The exposed edge of a β-sheet poses a double chemical problem: its backbone offers hydrogen bonds to a partner strand, while the side chains around it mix greasy patches with charges of both signs. Such a site is offered here by an HMA domain-containing protein from the grass family, Poaceae, and the binder is a 93-residue miniprotein. Every structure and every shift in binding described here is computed, not measured.

The target, possibly one domain of a longer protein: MSDKFYRMTVRMSIDCNGCYKRIRRVLLQMQEDLDSHLIDRKQQRVSVCGAFVPQDVAIKLRNKANRRVEILEIKEIDAGDGHRP

The starting binder: QGPLAEFPIRAKQSEEEMEEILKEVYKKYKDKVNIKMSKEEEEEDGVNAFSFSIFSDKDIDEDEFFAIMKEIKRELEELLEELEEEEEEEEEQ

Predicted complex (target, then binder):
């Protein structure tokens, strides 16, 4: 019914290449939930976009990556019109 | 290194075919972002898992960055849909 598209930003520990690769692989495996992701290693942040329920994705990410996930922001994204270059 | 965004696409195309498709889409965005493709692994029945990494050397707003990525993914998927030869029966009909 509601096809809301969200961008959710979380904080996760990404201190090494191994940590980065593990988180990246988990995110790519969650493609039923996620349209895309963004990893910012300097800020220790991960953003995910898609038509999902934020709570469910946060829980799934925590379980699959086996590390703390702190939700920082949830934004509803208006595709195509709400943003200009 | 700044933020890196990625999205996956599963497709039967070879890595070379996907590279050609990516080059066509990338021309439109080369002044805004950089795109890298990698083939992760074959999943099943010859379907390949590709990931497309997008990053910018310029200061770019996160909302704009995700919007560009969404457009790139859409364009790639549209071209792939046009090329889906398996949905057309070429053998005895």
């Amino acid at each position: 019914m509601s096809d809301k598209f969200y961008r959710m930003t979380v904080r996760m520990s990404i201190d090494c290449n191994g940590c980065y690769k593990r988180i990246r692989r988990v995110l790519l495996q969650m493609q039923e939930d996620l349209d895309s992701h963004l990893i910012d290693r300097k800020q220790q942040r991960v953003s995910v976009c898609g038509a999902f329920v934020p709570q469910d994705v946060a829980i799934k990410l925590r379980n699959k990556a086996n590390r703390r996930v702190e939700i920082l922001e949830i934004k509803e994204i208006d595709a195509g019109d709400g943003h200009r270059p | 290194q700044g933020p890196l965004a990625e999205f996956p696409i599963r497709a039967k195309q070879s890595e070379e075919e996907m590279e050609e498709i990516l080059k066509e889409v990338y021309k439109k965005y080369k002044d805004k972002v950089n795109i890298k493709m990698s083939k992760e692994e074959e999943e099943e029945d010859g379907v390949n898992a590709f990931s497309f990494s997008i990053f910018s050397d310029k200061d770019i707003d996160e909302d704009e960055f995700f919007a560009i990525m969404k457009e790139i993914k859409r364009e790639l998927e549209e071209l792939l849909e046009e090329l889906e030869e398996e949905e057309e029966e070429e053998e005895e009909q």

The binder's first strand pairs with target H37 and I39, and its second helix covers the sheet around target L38. Each variant is made from the best design so far, the incumbent, and compared with it. Changes always refer to binder residues.

Can you tell whether E40->L compromises predicted binding? It doesn't; it strengthens it. This loop glutamate forms a salt bridge with target R24, whereas leucine only grazes R24 and L28. Binder E6, which also pairs with R24, gains contact with target L28, so a second acid may be unnecessary there. L40 is carried forward.

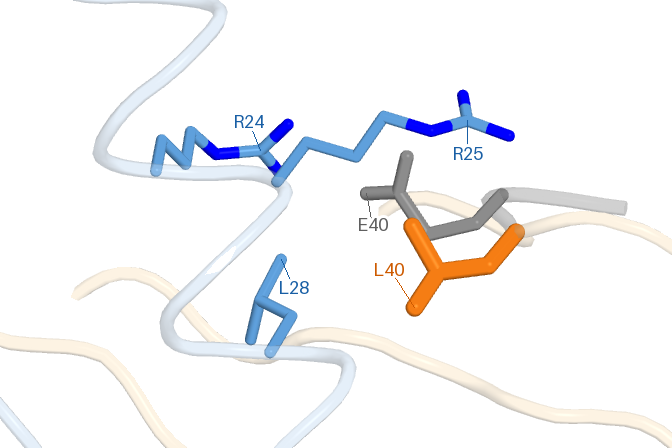
E40->L near target R24 and L28, with the old side chain gray, the new one orange and target residues blue. In every panel, a dashed line is a polar contact in that particular model; the discussion ignores those that don't recur across predictions.

Does the E6->R variant outperform the incumbent in predicted binding? No, it underperforms badly, with no reliable pose. From the first strand, E6 rests against target R24, L28 and H37, forming a salt bridge with R24 and hydrogen bonds with H37. Arginine presumably turns the attraction to R24 into repulsion.

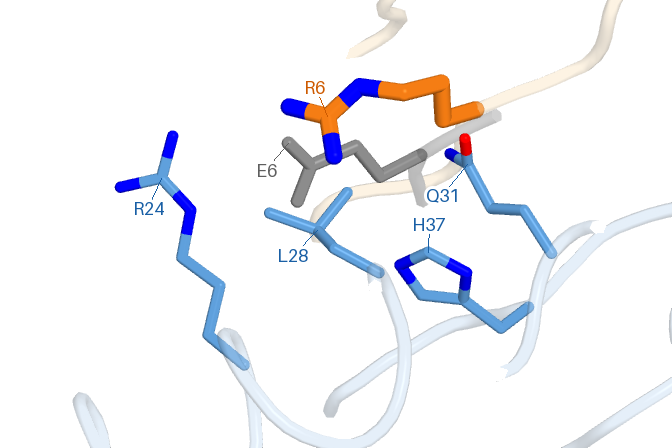
E6->R beside target R24, L28 and H37.

Is P3->M predicted to raise affinity? Yes, greatly. Proline, early in the first strand, touches target L38 and D40; methionine keeps only D40, but binder L4 gains contact with target R24 and binder E62 with target L38. Replacing proline frees the backbone, which may let the strand settle better. M3 joins the incumbent.

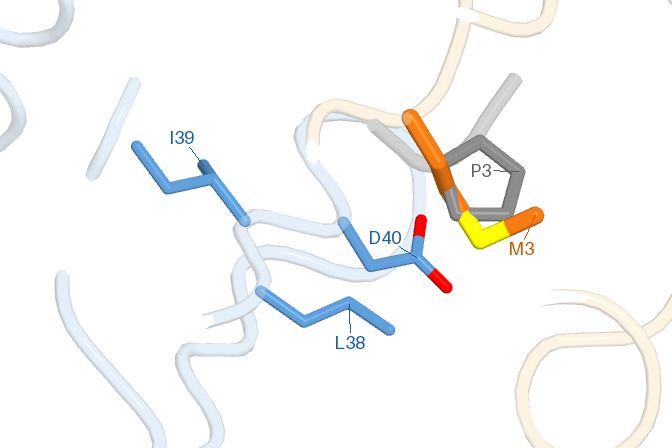
P3->M beside target L38, I39 and D40.

Is binding compromised by F7->S? Yes, it is predicted to weaken. Phenylalanine lies against target S36. Serine keeps that contact and adds a hydrogen bond to the backbone of target D35, but the pose shifts and binder L4 loses its backbone bond with target I39. The ring may help hold the strand in place.

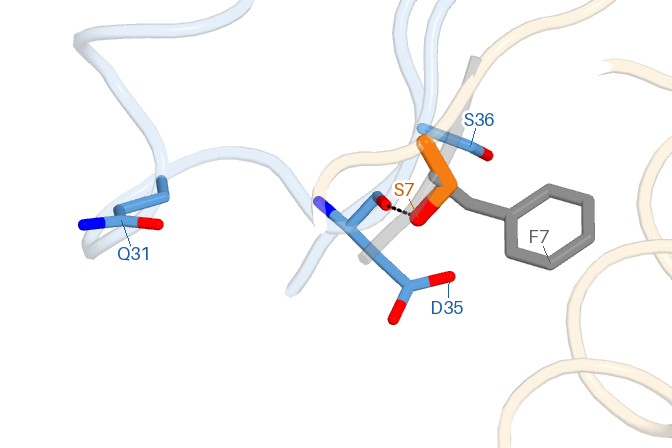
F7->S beside target D35 and S36.

Does the variant with L4->V and D63->P outperform the incumbent? No, it underperforms in the prediction. Valine keeps the strand's backbone bond with target I39 but no longer reaches target R24. Proline, in the second helix, gives up the aspartate's salt bridge with target R7. Either loss could be responsible.

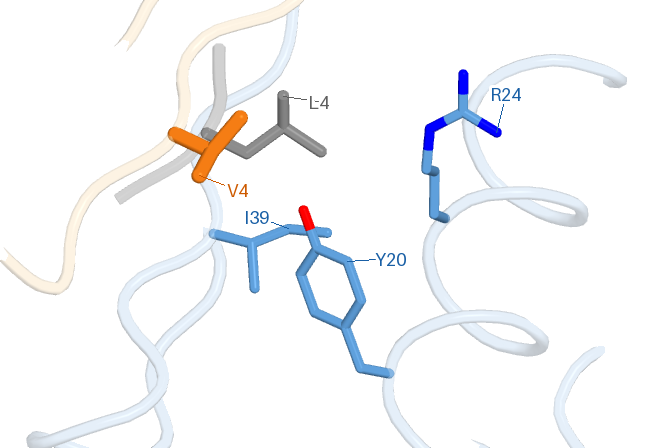
L4->V beside target Y20, R24 and I39.

Is E62->D a gain-of-affinity substitution? No, predicted affinity falls sharply, and no dependable pose remains. From the second helix, E62 forms salt bridges with target R7 and R45, hydrogen-bonds to S47 and touches L38, all close to the like charge of target D40. The shorter acid may still feel that repulsion while reaching its partners less well.

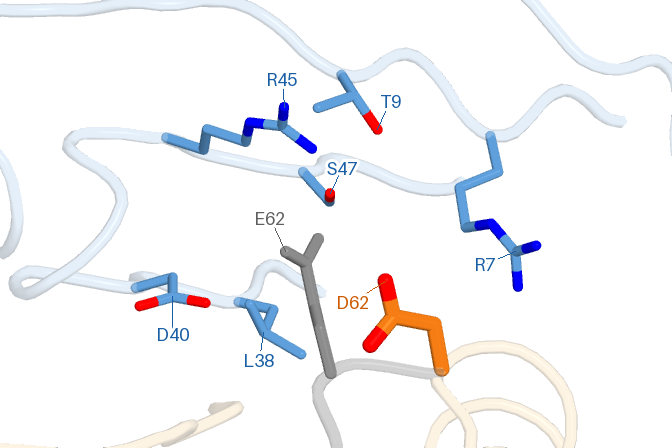
E62->D among target R7, D40, R45 and S47.

Do E6->Q and E62->D together compromise binding? Yes, severely, according to the model, which cannot place this binder with confidence. Glutamine lacks the charge that pairs E6 with target R24, but E62->D does comparable damage alone, so the glutamine's own effect is unknown.

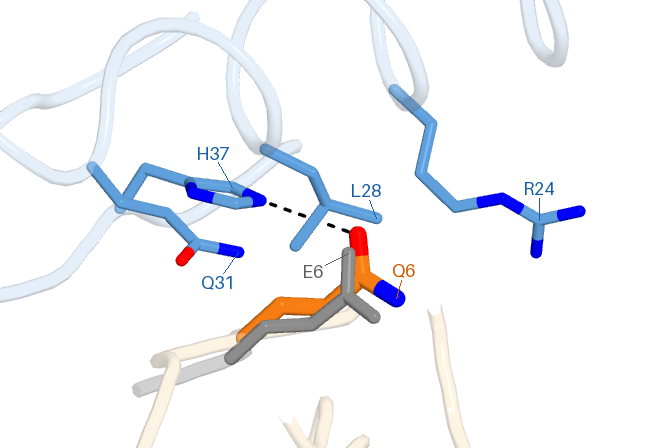
E6->Q beside target R24, L28 and H37.

Does the A5->K variant outperform the incumbent? No, its predicted binding is far poorer, with no trustworthy pose. Alanine sits on the first strand against target L38. A charged lysine probably fits poorly against that greasy side chain, where it would have to shed water.

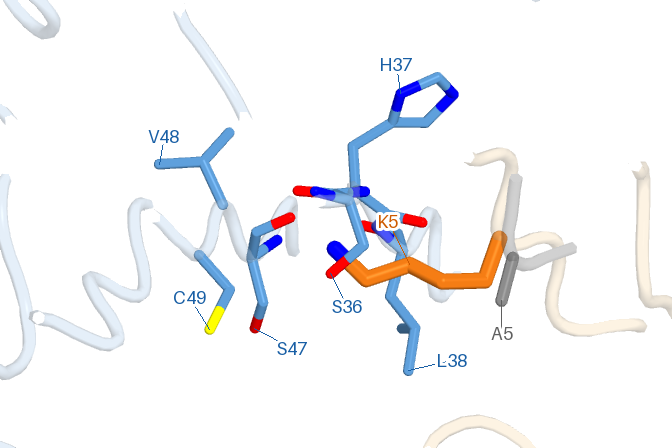
A5->K, laid onto the earlier design's pose, near target S36, L38 and C49.

Do F7->P and E62->A together bring a gain in affinity? No, predicted affinity drops steeply and the pose becomes uncertain. Proline removes the ring that lies on target S36 and is ill suited to a strand, while alanine cannot reach target R7, R45 or S47 as glutamate does. This variant cannot separate the two effects.

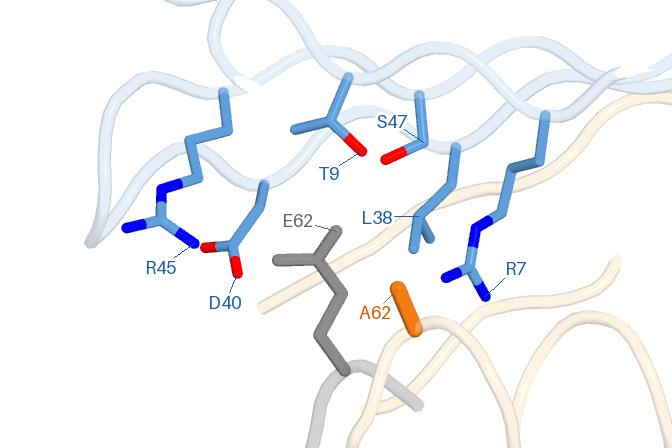
E62->A among target R7, R45 and S47.

Does Q1->V compromise binding? No, predicted binding is intact. The first residue trades a hydrogen bond with target R41 for contact with target K42. A chain end is often mobile, which may be why the trade matters little. The incumbent stays.

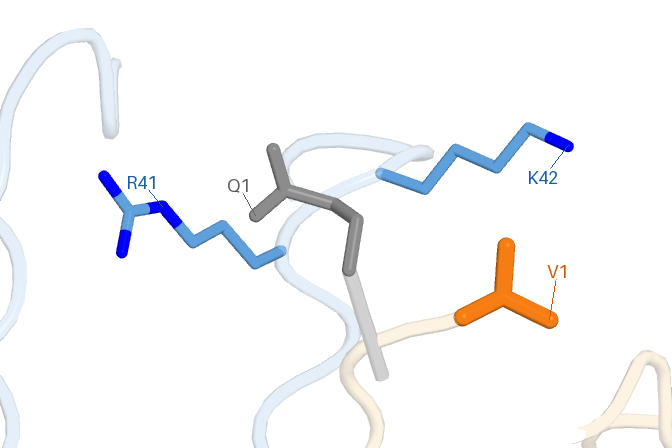
Q1->V beside target R41 and K42.

Does the F7->Y variant bind better than the incumbent? No, it is predicted to bind far worse, and no convincing pose emerges. Tyrosine adds only a hydroxyl to the ring that rests on target S36. That contact doesn't explain so large a loss, though the ring's surroundings may leave no room for a polar tip.

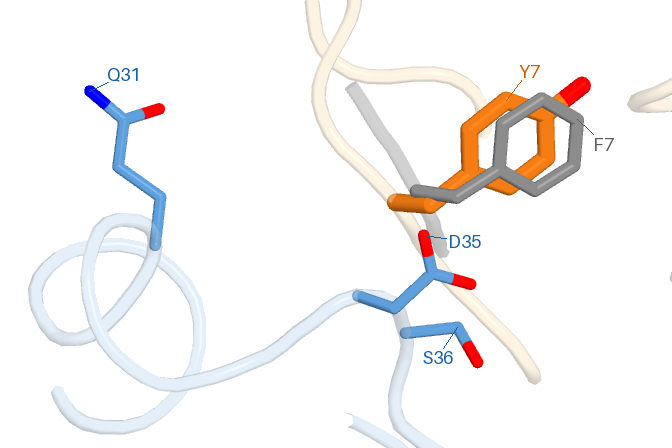
F7->Y beside target Q31, D35 and S36.

Are G2->D and E62->P a gain-of-affinity pair? No, predicted affinity is essentially unchanged, and neither is kept. Glycine, just before the first strand, only brushes target I39 and R41; aspartate makes a backbone hydrogen bond with R41. Proline loses the glutamate's salt bridges with target R7 and R45, but also its repulsion from target D40. Gains and losses may cancel, and E62 looks replaceable in this company.

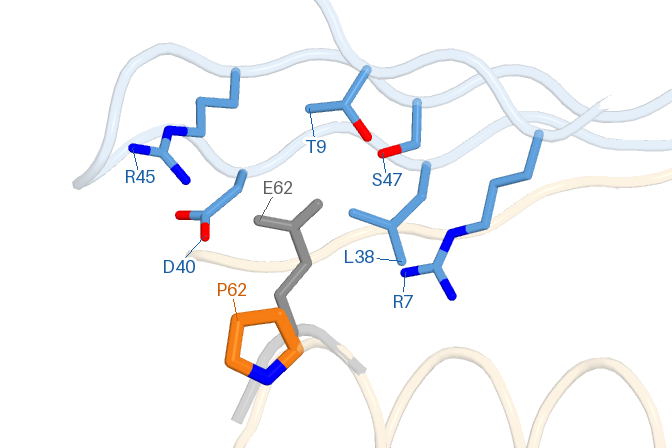
E62->P among target R7, L38, D40 and R45.

Would you expect P8->A to compromise binding? It does, heavily, in the prediction. Proline, on the first strand, presses against target Q31, which alanine scarcely reaches. Binder L4 also loses target R24, and binder E62 its salt bridge with target R45. A methyl group may be too small to seat this part of the strand.

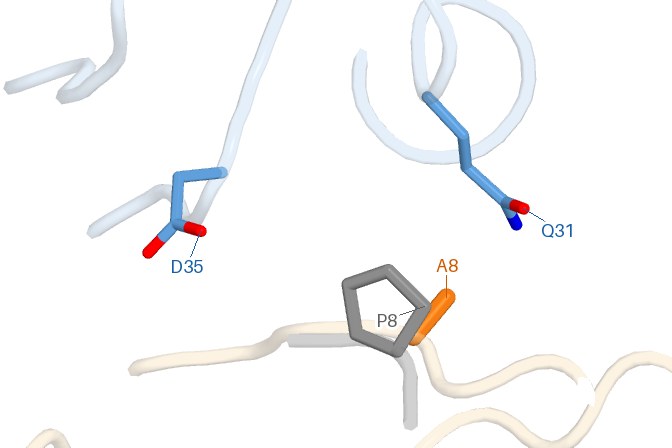
P8->A beside target Q31 and D35.

Does the variant with Q1->S and A5->L outperform the incumbent? Yes, it is predicted to bind better. Serine gives up the hydrogen bond with target R41 and just skims target K42, while leucine offers target L38 more hydrophobic surface than alanine does. Binder M3 regains target L38 and binder F66 regains target S47, although binder E62 loses target L38 and R45. Leucine is the likelier contributor, but neither change is tested alone. Both are carried forward.

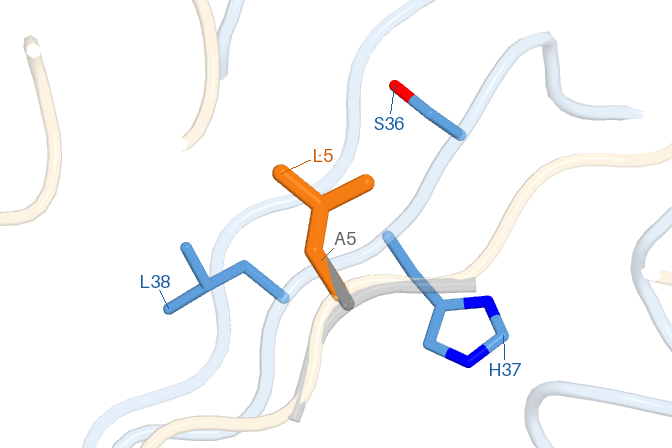
A5->L beside target S36, H37 and L38.

Do E62->A and E81->D together improve affinity? No, computed affinity holds about level, so the incumbent stands. In this background E62 keeps only its hydrogen bond with target S47, and alanine trades that for a faint touch on target L38. Position 81, further along the helix, makes no lasting contact with either acid. The tolerance of alanine here casts suspicion on F7->P in the earlier pairing, though the backgrounds differ.

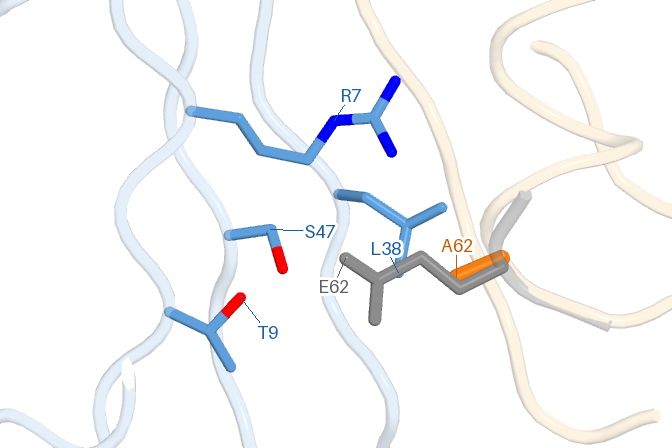
E62->A near target R7, L38 and S47.

Is binding compromised by P8->V? No, the model leaves it intact, and proline is retained. Valine preserves the contact with target Q31, and binder E6 picks up target L28. Set beside the earlier alanine, this suggests that position 8 needs some bulk more than it needs proline's ring.

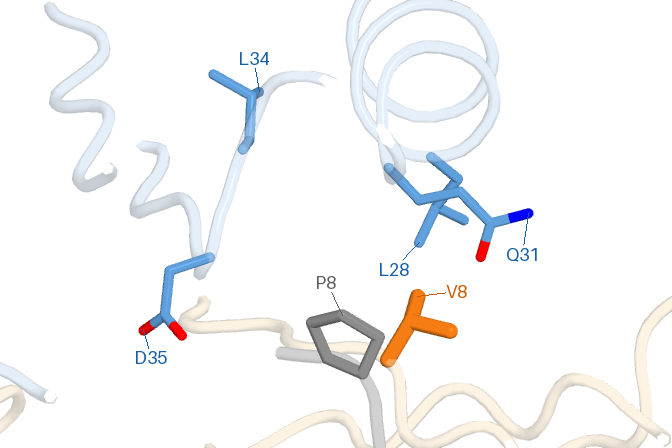
P8->V beside target L28, Q31 and L34.

Does the F65->M variant outperform the incumbent? No, they are predicted to perform alike, and F65 stays. Phenylalanine reaches from the second helix onto target L38, which methionine hardly meets. Binder M3, L5 and F66 also cover L38 in the incumbent, perhaps making this contact dispensable.

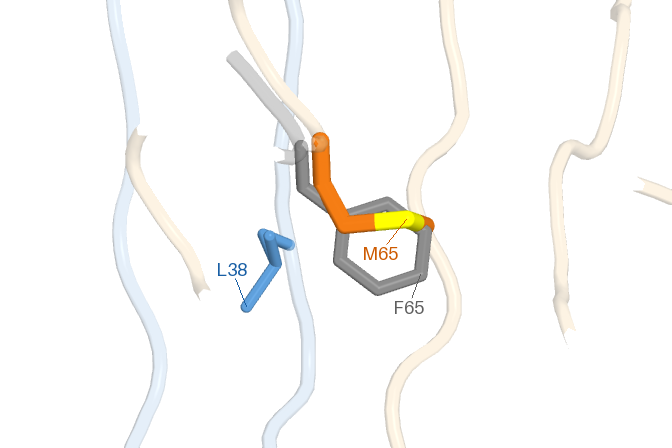
F65->M beside target L38.

Is E77->N a gain-of-affinity substitution? No, predicted affinity stays about the same. Neither side chain makes a persistent target contact from this part of the second helix, so removing the charge probably has little to disturb. The change is not kept.

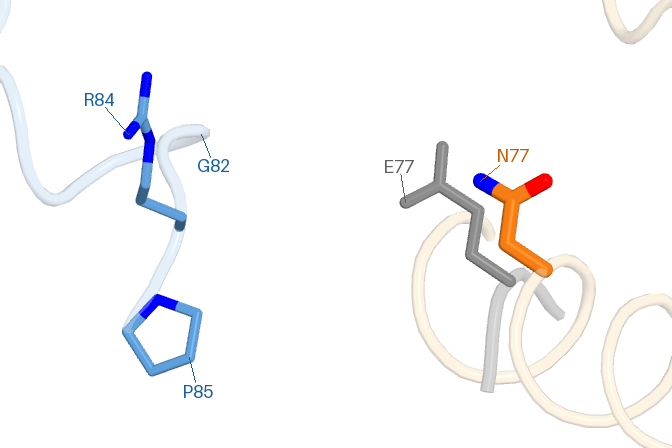
E77->N with target G82, R84 and P85.

The best design overall carries Q1->S, P3->M, A5->L and E40->L. It is predicted to bind far better than the start, through a confidently modelled interface.

Its sequence: SGMLLEFPIRAKQSEEEMEEILKEVYKKYKDKVNIKMSKLEEEEDGVNAFSFSIFSDKDIDEDEFFAIMKEIKRELEELLEELEEEEEEEEEQ

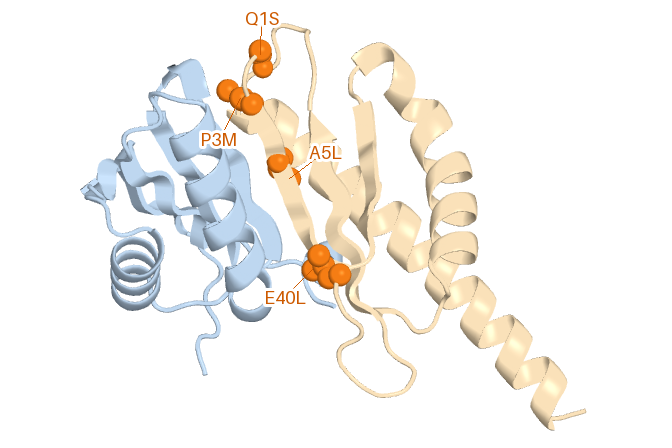
The whole final complex, with the target pale blue, the binder pale orange and the side chains that differ from the start as orange spheres.

The predictions favor a binder whose first strand pairs with the target's backbone at H37, I39 and the adjoining R41. Along that strand they favor methionine over proline at 3, a nonpolar side chain at 5 against target L38, glutamate at 6 facing target R24, phenylalanine at 7, and proline or valine at 8 against target Q31. In the nearby loop, leucine at 40 is preferred to a second acid for target R24.

The second helix completes the modelled interface, with binder F66 on target R7, L38, S47 and C49, binder D63 paired with target R7 and K75, and binder K73 with target D35, though none of these is tested alone. Binder positions 1, 65 and 77 tolerate the changes tried. The predictions advise against a positive charge at 5 or 6, serine or tyrosine at 7, alanine at 8, aspartate at 62, and the combination of valine at 4 with proline at 63.